# Tuning a Minibinder to a Viral Capsid Protein

The target is the capsid protein of Beihai levi-like virus 21: MPKIANIVINDGTKDITLQPVNIDREGVAHFREKDVSILEAIRLTVQLRQPSVNGNVYRCKAKLVVPVVEVVGNVRTTVRTLTETTEVLFTQDSLGTERQRVANLTKSLAGHATLMSVVQDASPIYG

The starting design is a 64-residue minibinder: MIILRTKFSENDDDSEDGWEEFDLLNLTEEDMERLAALFAKRPPASAAAFFGEGGIFVALLKQQ

Predicted starting complex, target first:
């Protein structure tokens, strides 16, 4: 597991800081949006699952949860939860050069996706 | 083998439907455009959280 530190992301208008909350007994790292109420806070979980006894596939899973809150009958209420799950599966025999190539391609993709999301901030994405 | 799977839902869908898969060792430019288009339809922070600065998946892949 990587060392746990704050993760800063940009939503197109502002930087959002996700603070580590804990690593649970299953090894899932939990993050929560800094300085936002529990009702409204963005949450992120990250988990690496090792292969089963007879398997050869590692699974790295990240889940981002964005609550949508509205006033319903004078009560702030979560009316829906936007959930994105991304999982990377890789075999034990994948080569370090293959993983590095994927890392380089993923950087190119992140730059491309940022352009598609119209990031027009006063600071760099990774600032 | 390195495969990316990704799924977006509005109400915490646990089904196996809605996944898009990409072979990261054989990404074409067309595949990259498809993947970028998928993330463009999601909250703007999604691409940054998974692929951008801090690169959660990139960092974890490098540790293996």
């Amino acid at each position: 597991m990587p060392k746990i530190a704050n993760i800063v992301i940009n939503d197109g208008t502002k930087d959002i800081t996700l603070q580590p909350v804990n690593i649970d007994r299953e090894g899932v790292a939990h993050f929560r949006e800094k300085d936002v109420s529990i009702l409204e806070a963005i949450r992120l979980t990250v988990q690496l699952r090792q292969p089963s006894v007879n398997g050869n596939v590692y699974r790295c899973k990240a889940k981002l949860v964005v609550p949508v809150v509205e006033v319903v009958g004078n009560v702030r209420t979560t009316v829906r939860t936007l959930t994105e799950t991304t999982e990377v599966l890789f075999t034990q025999d994948s080569l370090g050069t293959e993983r590095q190539r994927v890392a380089n391609l993923t950087k190119s993709l992140a730059g491309h996706a940022t352009l598609m999301s119209v990031v027009q901030d006063a600071s760099p994405i990774y600032g | 083998m390195i495969i990316l799977r990704t799924k977006f839902s509005e109400n915490d869908d646990d089904s196996e439907d809605g996944w898009e898969e990409f072979d990261l060792l054989n990404l074409t430019e067309e595949d990259m455009e498809r993947l970028a288009a998928l993330f463009a339809k999601r909250p703007p922070a999604s691409a940054a959280a998974f692929f951008g600065e801090g690169g959660i998946f990139v960092a974890l892949l490098k540790q293996q």

The binder's N-terminal strand pairs with target strand T81–T91 through backbone hydrogen bonds. Its three helices cover a largely hydrophobic surface formed by the target's sheet (C60, A62, T86, V88, F90) and helical residues (A103, T106, L109), with the second binder helix reaching target I9 and D11.

All structures and binding effects here are computed estimates that would need experimental confirmation. Each mutant is compared with its parent, the best design so far.

## 1. S46A, A48S, L60V

The binder carrying S46A, A48S and L60V is predicted to bind far better than its parent. Binder A46 trades a hydrogen bond to target E84 for packing, while S48 gains a hydrogen bond to the target N10 backbone. In the third helix, V60 keeps target C60 and adds F90. The new polar anchor and hydrophobic fit may both help, and all three mutations carry forward.

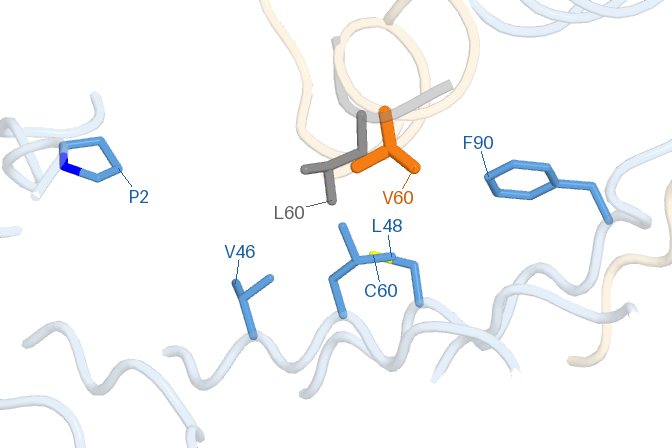
L60V beside target V46, L48, C60 and F90, with the old side chain gray, the new one orange and target residues blue. Dashes in these pictures mark polar contacts in a single prediction; the text goes by what most predictions agree on, which may be fewer bonds.

## 2. L25N, A45T, F51I

The L25N, A45T, F51I variant sharply reduces predicted affinity. In the parent, loop residue L25 rests on target E98, A45 on target I9 and D11, and F51 on target T106 and L109. The mutant has no reliable modelled placement, so lost hydrophobic packing is only a possible cause.

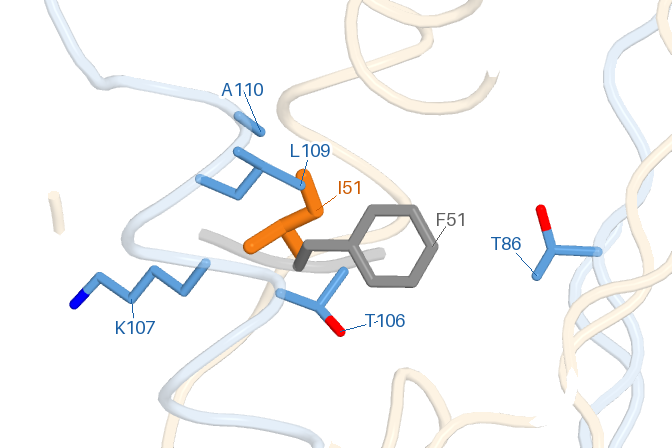
F51I with target T86, T106, L109 and A110.

## 3. F50Y, I56M

Together, F50Y and I56M severely compromise computed affinity. Binder Y50 hydrogen-bonds to the target backbone at A62, L64 and E84, but M56 leaves target L44 and V46 for A62 and T86. The binder shifts, and its I2, L4 and L35 lose hydrophobic contacts. New hydrogen bonds apparently cannot repay the disturbed packing.

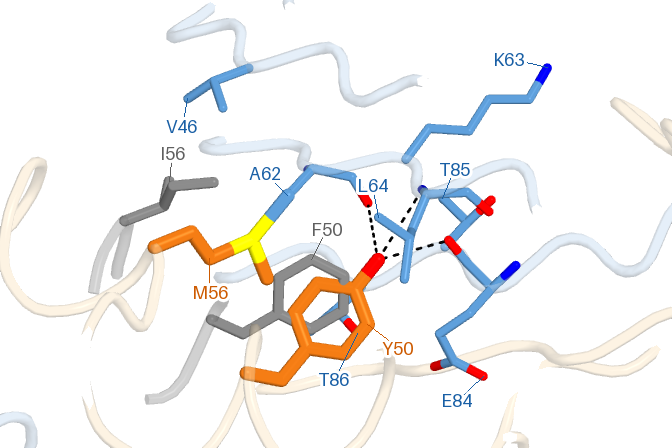
F50Y and I56M with target V46, A62, L64, E84 and T86.

## 4. I3Y, P44H, F57Y

Should I3Y, P44H and F57Y be made, recognition is expected to deteriorate greatly. The parent's I3 pairs with target L89, P44 meets target D11, and F57 nestles among target C60, A62, T86 and V88. A hydroxyl may be costly to bury in that pocket, although no dependable complex emerges to show it.

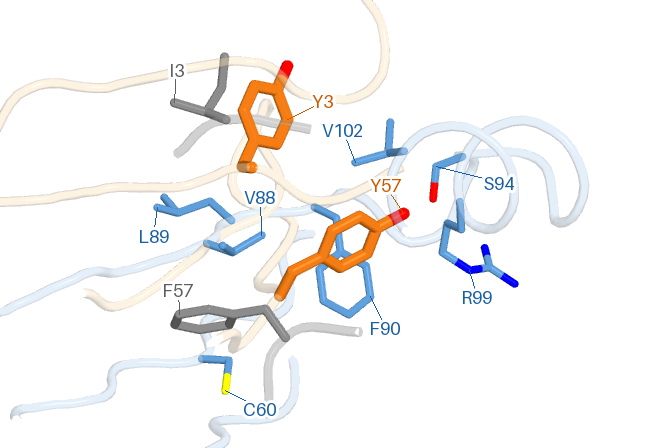
F57Y and I3Y laid onto the parent's pose, with target C60, V88, L89 and F90.

## 5. N11D, A49V

With N11D and A49V, the binder falls far below its parent in predicted binding. Binder N11 originally makes a backbone hydrogen bond to target T81, and A49 lies against target I9. Valine might crowd that contact, but the mutant's position is too uncertain to separate this from the added charge.

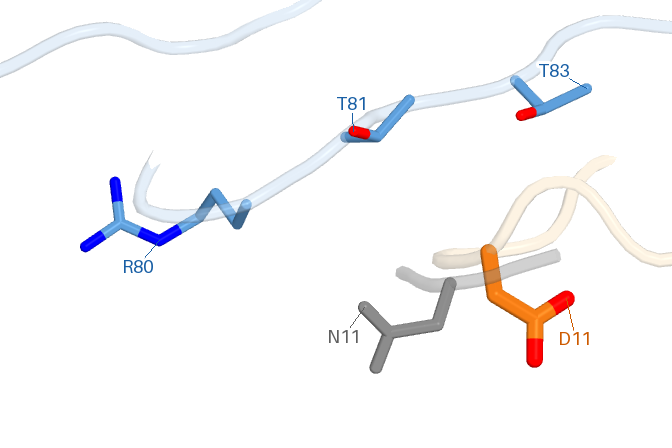
N11D with target R80, T81 and T83.

## 6. A45E, K62L

The A45E, K62L variant enhances predicted affinity. In the third helix, L62 preserves packing against target Q100 and A103 while removing a positive charge near target K107. Binder E45 still meets target I9 and D11, despite sharing the aspartate's charge. Relief of repulsion at position 62 is plausible, though neither mutation is tested alone. Both carry forward.

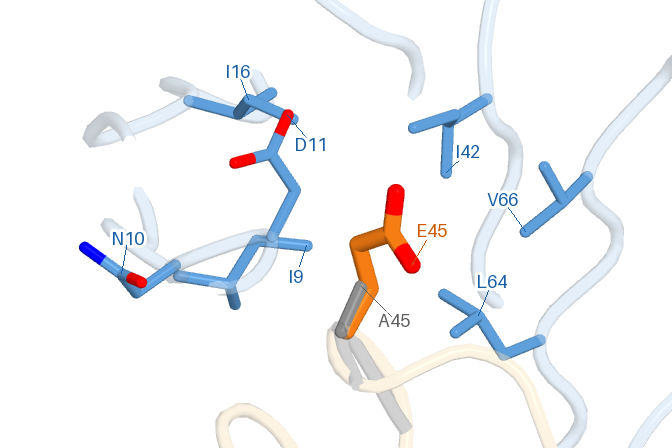
A45E with target I9, N10 and D11.

## 7. M1I, I3M, K7E, G52A

The mutations M1I, I3M, K7E and G52A greatly weaken computed affinity. The parent's M1, I3 and K7 pair with target T91, L89 and T85, while G52 grazes target A110. Backbone pairing need not depend on these side chains, and without a trustworthy mutant complex the loss remains unexplained.

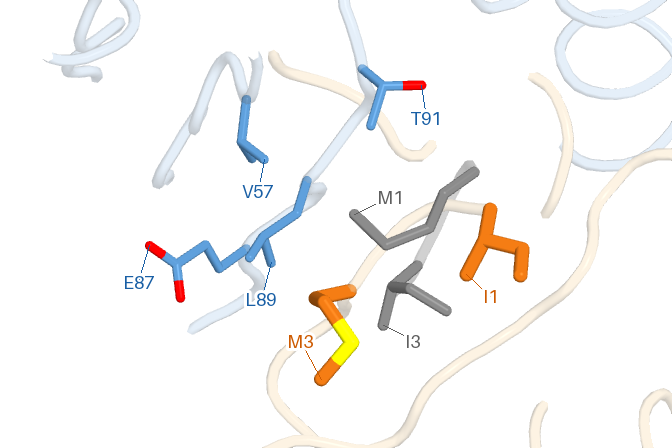
M1I and I3M laid onto the parent's pose, with target V57, L89 and T91.

## 8. A40L, E45K, A47V

If A40L, E45K and A47V are introduced, predicted recognition deteriorates sharply. The parent's A40 brushes target A113, M116 and Q120, and A47 sits against target A110. Larger residues may not fit there. Lysine at position 45 might seem suited to target D11, yet the combination yields no convincing binding mode.

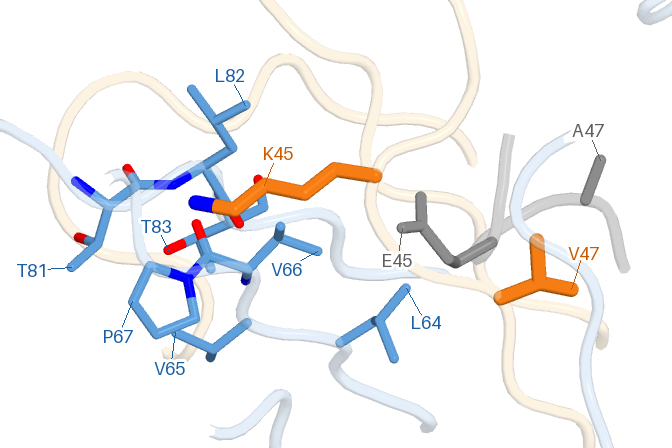
E45K and A47V laid onto the parent's pose, with target L64, V66 and L82.

## 9. I3S, L4E, R5L, F57Y

The binder bearing I3S, L4E, R5L and F57Y is modelled to bind far worse than its parent. Its placement is unresolved, but chemistry suggests several costs. L4E puts charge where leucine covered target T86 and V88, R5L removes the salt-bridge partner of target E87, and F57Y again adds polarity at a hydrophobic contact.

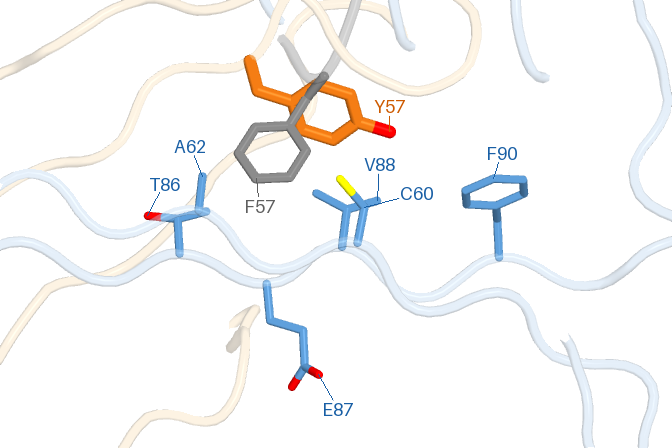
F57Y laid onto the parent's pose, with target C60, A62, T86 and V88.

## 10. L4T, E10D, A49G

The L4T, E10D, A49G variant strongly reduces expected affinity. Each mutation shortens a packing side chain: L4 against target T86 and V88, E10 against target R80 and L82, and A49 against target I9. Glycine may also loosen the second helix, though no reliable complex is available to check.

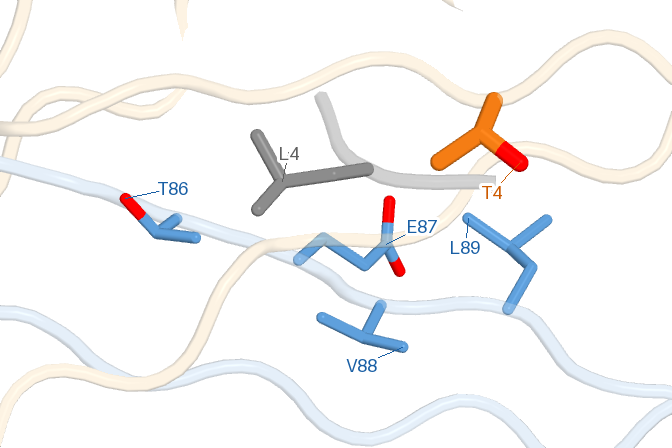
L4T laid onto the parent's pose, with target T86 and V88.

## 11. T6I, E10D, P44S, L62K

Combining T6I, E10D, P44S and L62K severely compromises predicted affinity. The parent's T6 hydrogen-bonds to target T86 and the T85 backbone, and isoleucine lacks its hydroxyl. L62K also returns a charge to the position beside target Q100 and A103. Either could matter, but the mutant's contacts cannot be assigned.

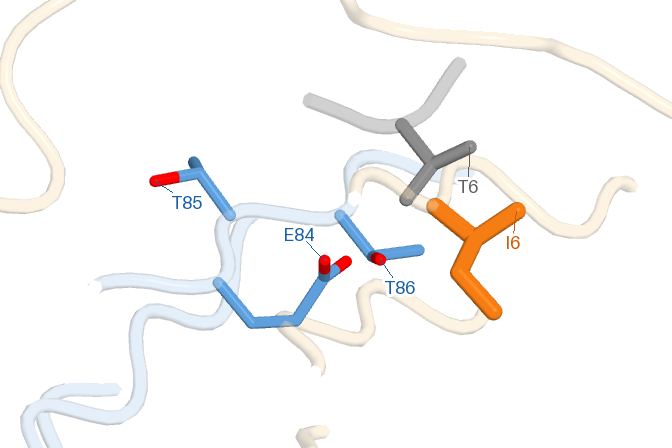
T6I laid onto the parent's pose, with target E84, T85 and T86.

## 12. N11D, P44S, E45A, L62K

Should N11D, P44S, E45A and L62K be made, recognition is predicted to worsen greatly. Binder D11 and S44 add hydrogen bonds to the target backbone at T81 and D11, respectively. However, binder K62 loses the leucine's packing against target Q100 and A103, and E10 stops pairing with target T81. Undoing the mutations of mutant 6 may contribute to the decline.

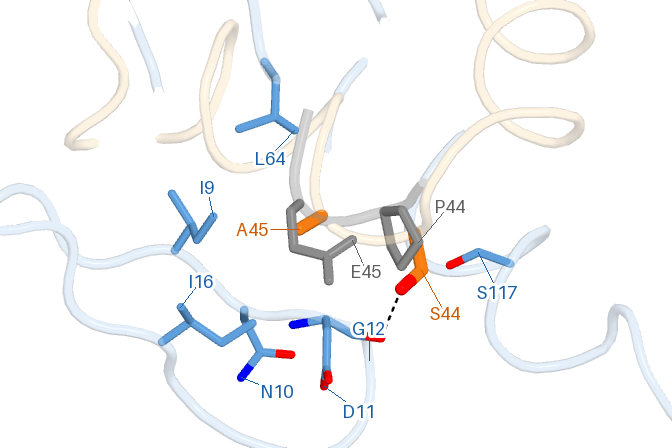
E45A and P44S with target I9, N10, D11 and G12.

## 13. E33A, F39I

The binder carrying E33A and F39I trails its parent badly in computed binding. In the first helix, position 33 has no persistent target contact before or after. Binder I39 engages target L109, A110 and A113, where phenylalanine only skimmed A113. Losses elsewhere, including the bond from binder T6 to the target T85 backbone, may outweigh this gain.

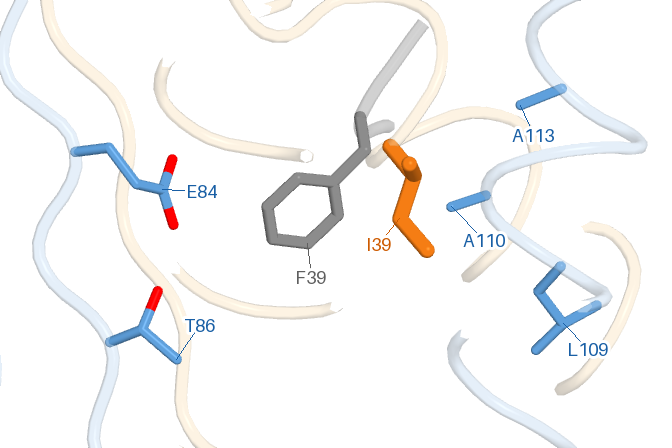
F39I with target L109, A110 and A113.

## 14. F39L, A46V

The F39L, A46V variant lowers modelled affinity by a wide margin. Binder L39 reaches target L109, and V46 stays against target E84. Meanwhile, binder I2, L4 and T6 lose contacts with target F90, T86 and T85, respectively, suggesting that changes in the helices can unsettle the strand.

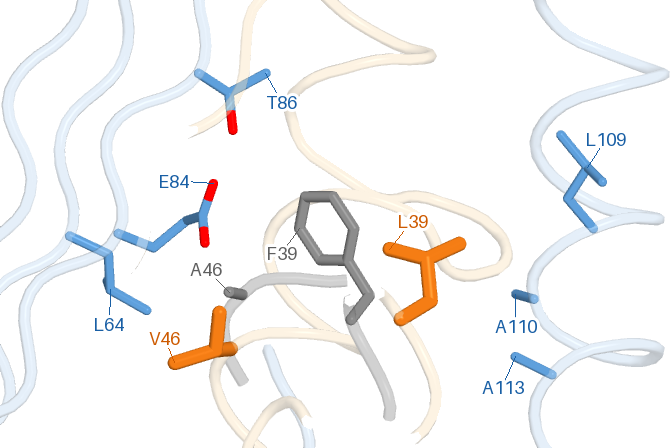
F39L and A46V with target L64, E84, L109 and A113.

## 15. L4M, E45R, V60I

The mutations L4M, E45R and V60I sharply cut predicted affinity. Binder M4 retains target T86 and V88, but R45 loses target I9 and forms no salt bridge with D11. Binder I60 exchanges target F90 for L48. The surrendered packing may matter more than the seemingly better charge match.

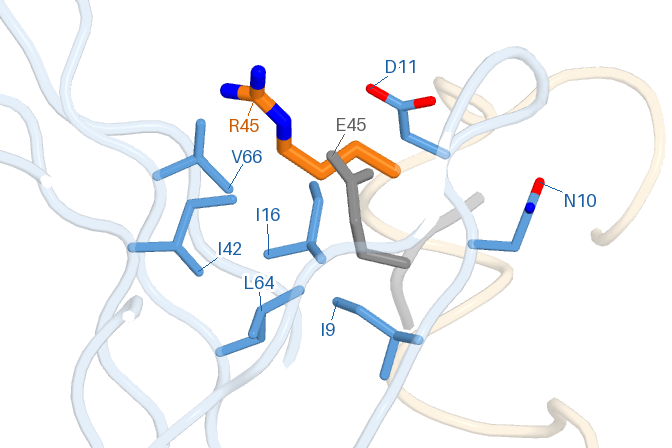
E45R with target I9, N10 and D11.

## 16. N11E, W19Y, F39I, V58P

If N11E, W19Y, F39I and V58P are made, recognition is expected to improve. Binder E11 and Y19 preserve the loop contacts with target T81 and T85. Binder I39 settles against target A113, and P58, early in the third helix, adds target A103 while keeping K107. These closer fits may help, but F39I also appears in the unfavorable mutant 13, so it cannot take the credit alone. All four mutations carry forward.

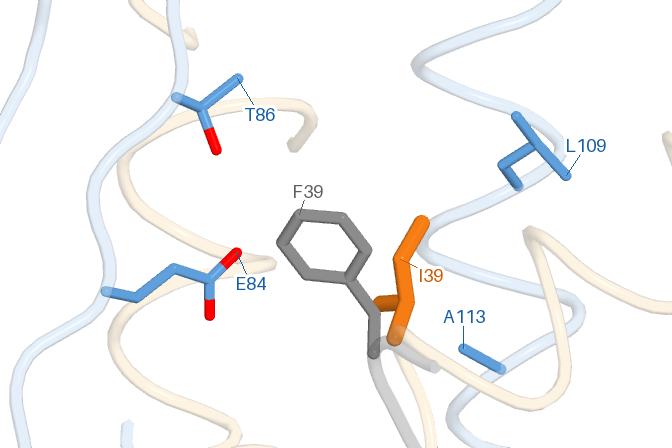
F39I with target E84, T86, L109 and A113.

## 17. L25H, A37M, I56F

With L25H, A37M and I56F, the binder is predicted to bind far less well than its parent. Binder H25 only grazes target E98 and V102 and loses a backbone hydrogen bond to target R101, while M37 reaches target Q120. Binder F56 keeps target V46 but leaves L44 for C60, K61 and A62, possibly crowding the site used by binder F57.

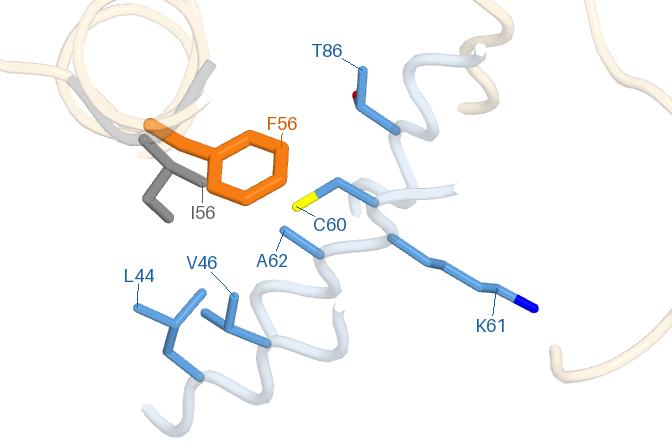
I56F with target L44, V46, C60, K61 and A62.

## 18. L4F, E16R, F51A

The L4F, E16R, F51A variant greatly reduces computed affinity. L4F adds bulk at target T86 and V88, E16R reverses a charge that paired with target K61, and F51A removes a ring from target T86 and T106. All are plausible costs, but the mutant cannot be placed with confidence.

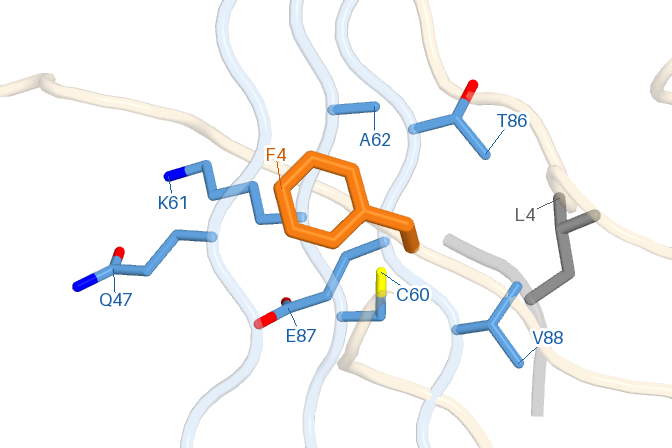
L4F laid onto the parent's pose, with target C60, A62, T86 and V88.

## The resulting design

Mutant 16 is the best overall, with predicted binding far better than the starting design's. It carries N11E, W19Y, F39I, A45E, S46A, A48S, V58P, L60V and K62L.

Its sequence is: MIILRTKFSEEDDDSEDGYEEFDLLNLTEEDMERLAALIAKRPPEAASAFFGEGGIFPAVLLQQ

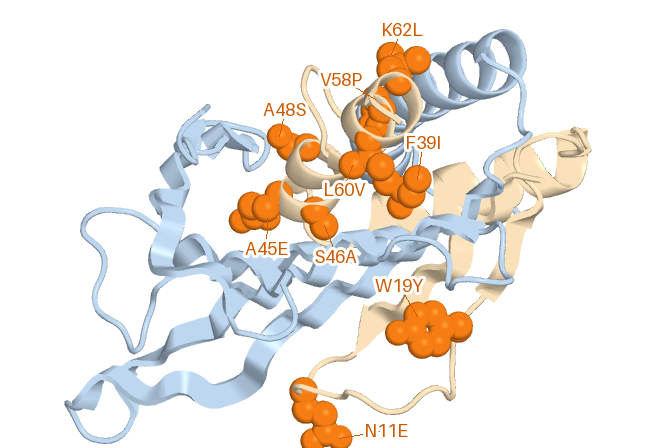
The final complex, with the target pale blue, the binder pale orange and side chains that differ from the start as orange spheres.

## What this target wants

The predictions favor a binder strand paired along target T81–T91, with aliphatic I2 and L4, a hydroxyl at T6, and R5 opposite target E87. Acidic binder loop residues D12, D14 and E16 complement target K63 and K61.

In the core, they favor keeping phenylalanine at binder positions 50, 51 and 57, with I56 against target L44 and V46 and compact V60 against target C60 and F90. Nonpolar L25, I39, P58, L61 and L62 cover the target's helical surface. In the second binder helix, small A46, A47 and A49 accompany a hydrogen-bonding S48, and E45 is accommodated despite nearby target D11.

The predictions disfavor combinations that add hydroxyls to the core rings, replace L4 or I56, enlarge those alanines, or put positive charge at binder positions 45 or 62. Because every mutant changes several residues, these preferences remain inferences, and any new contact is best weighed against the packing and strand pairing lost elsewhere.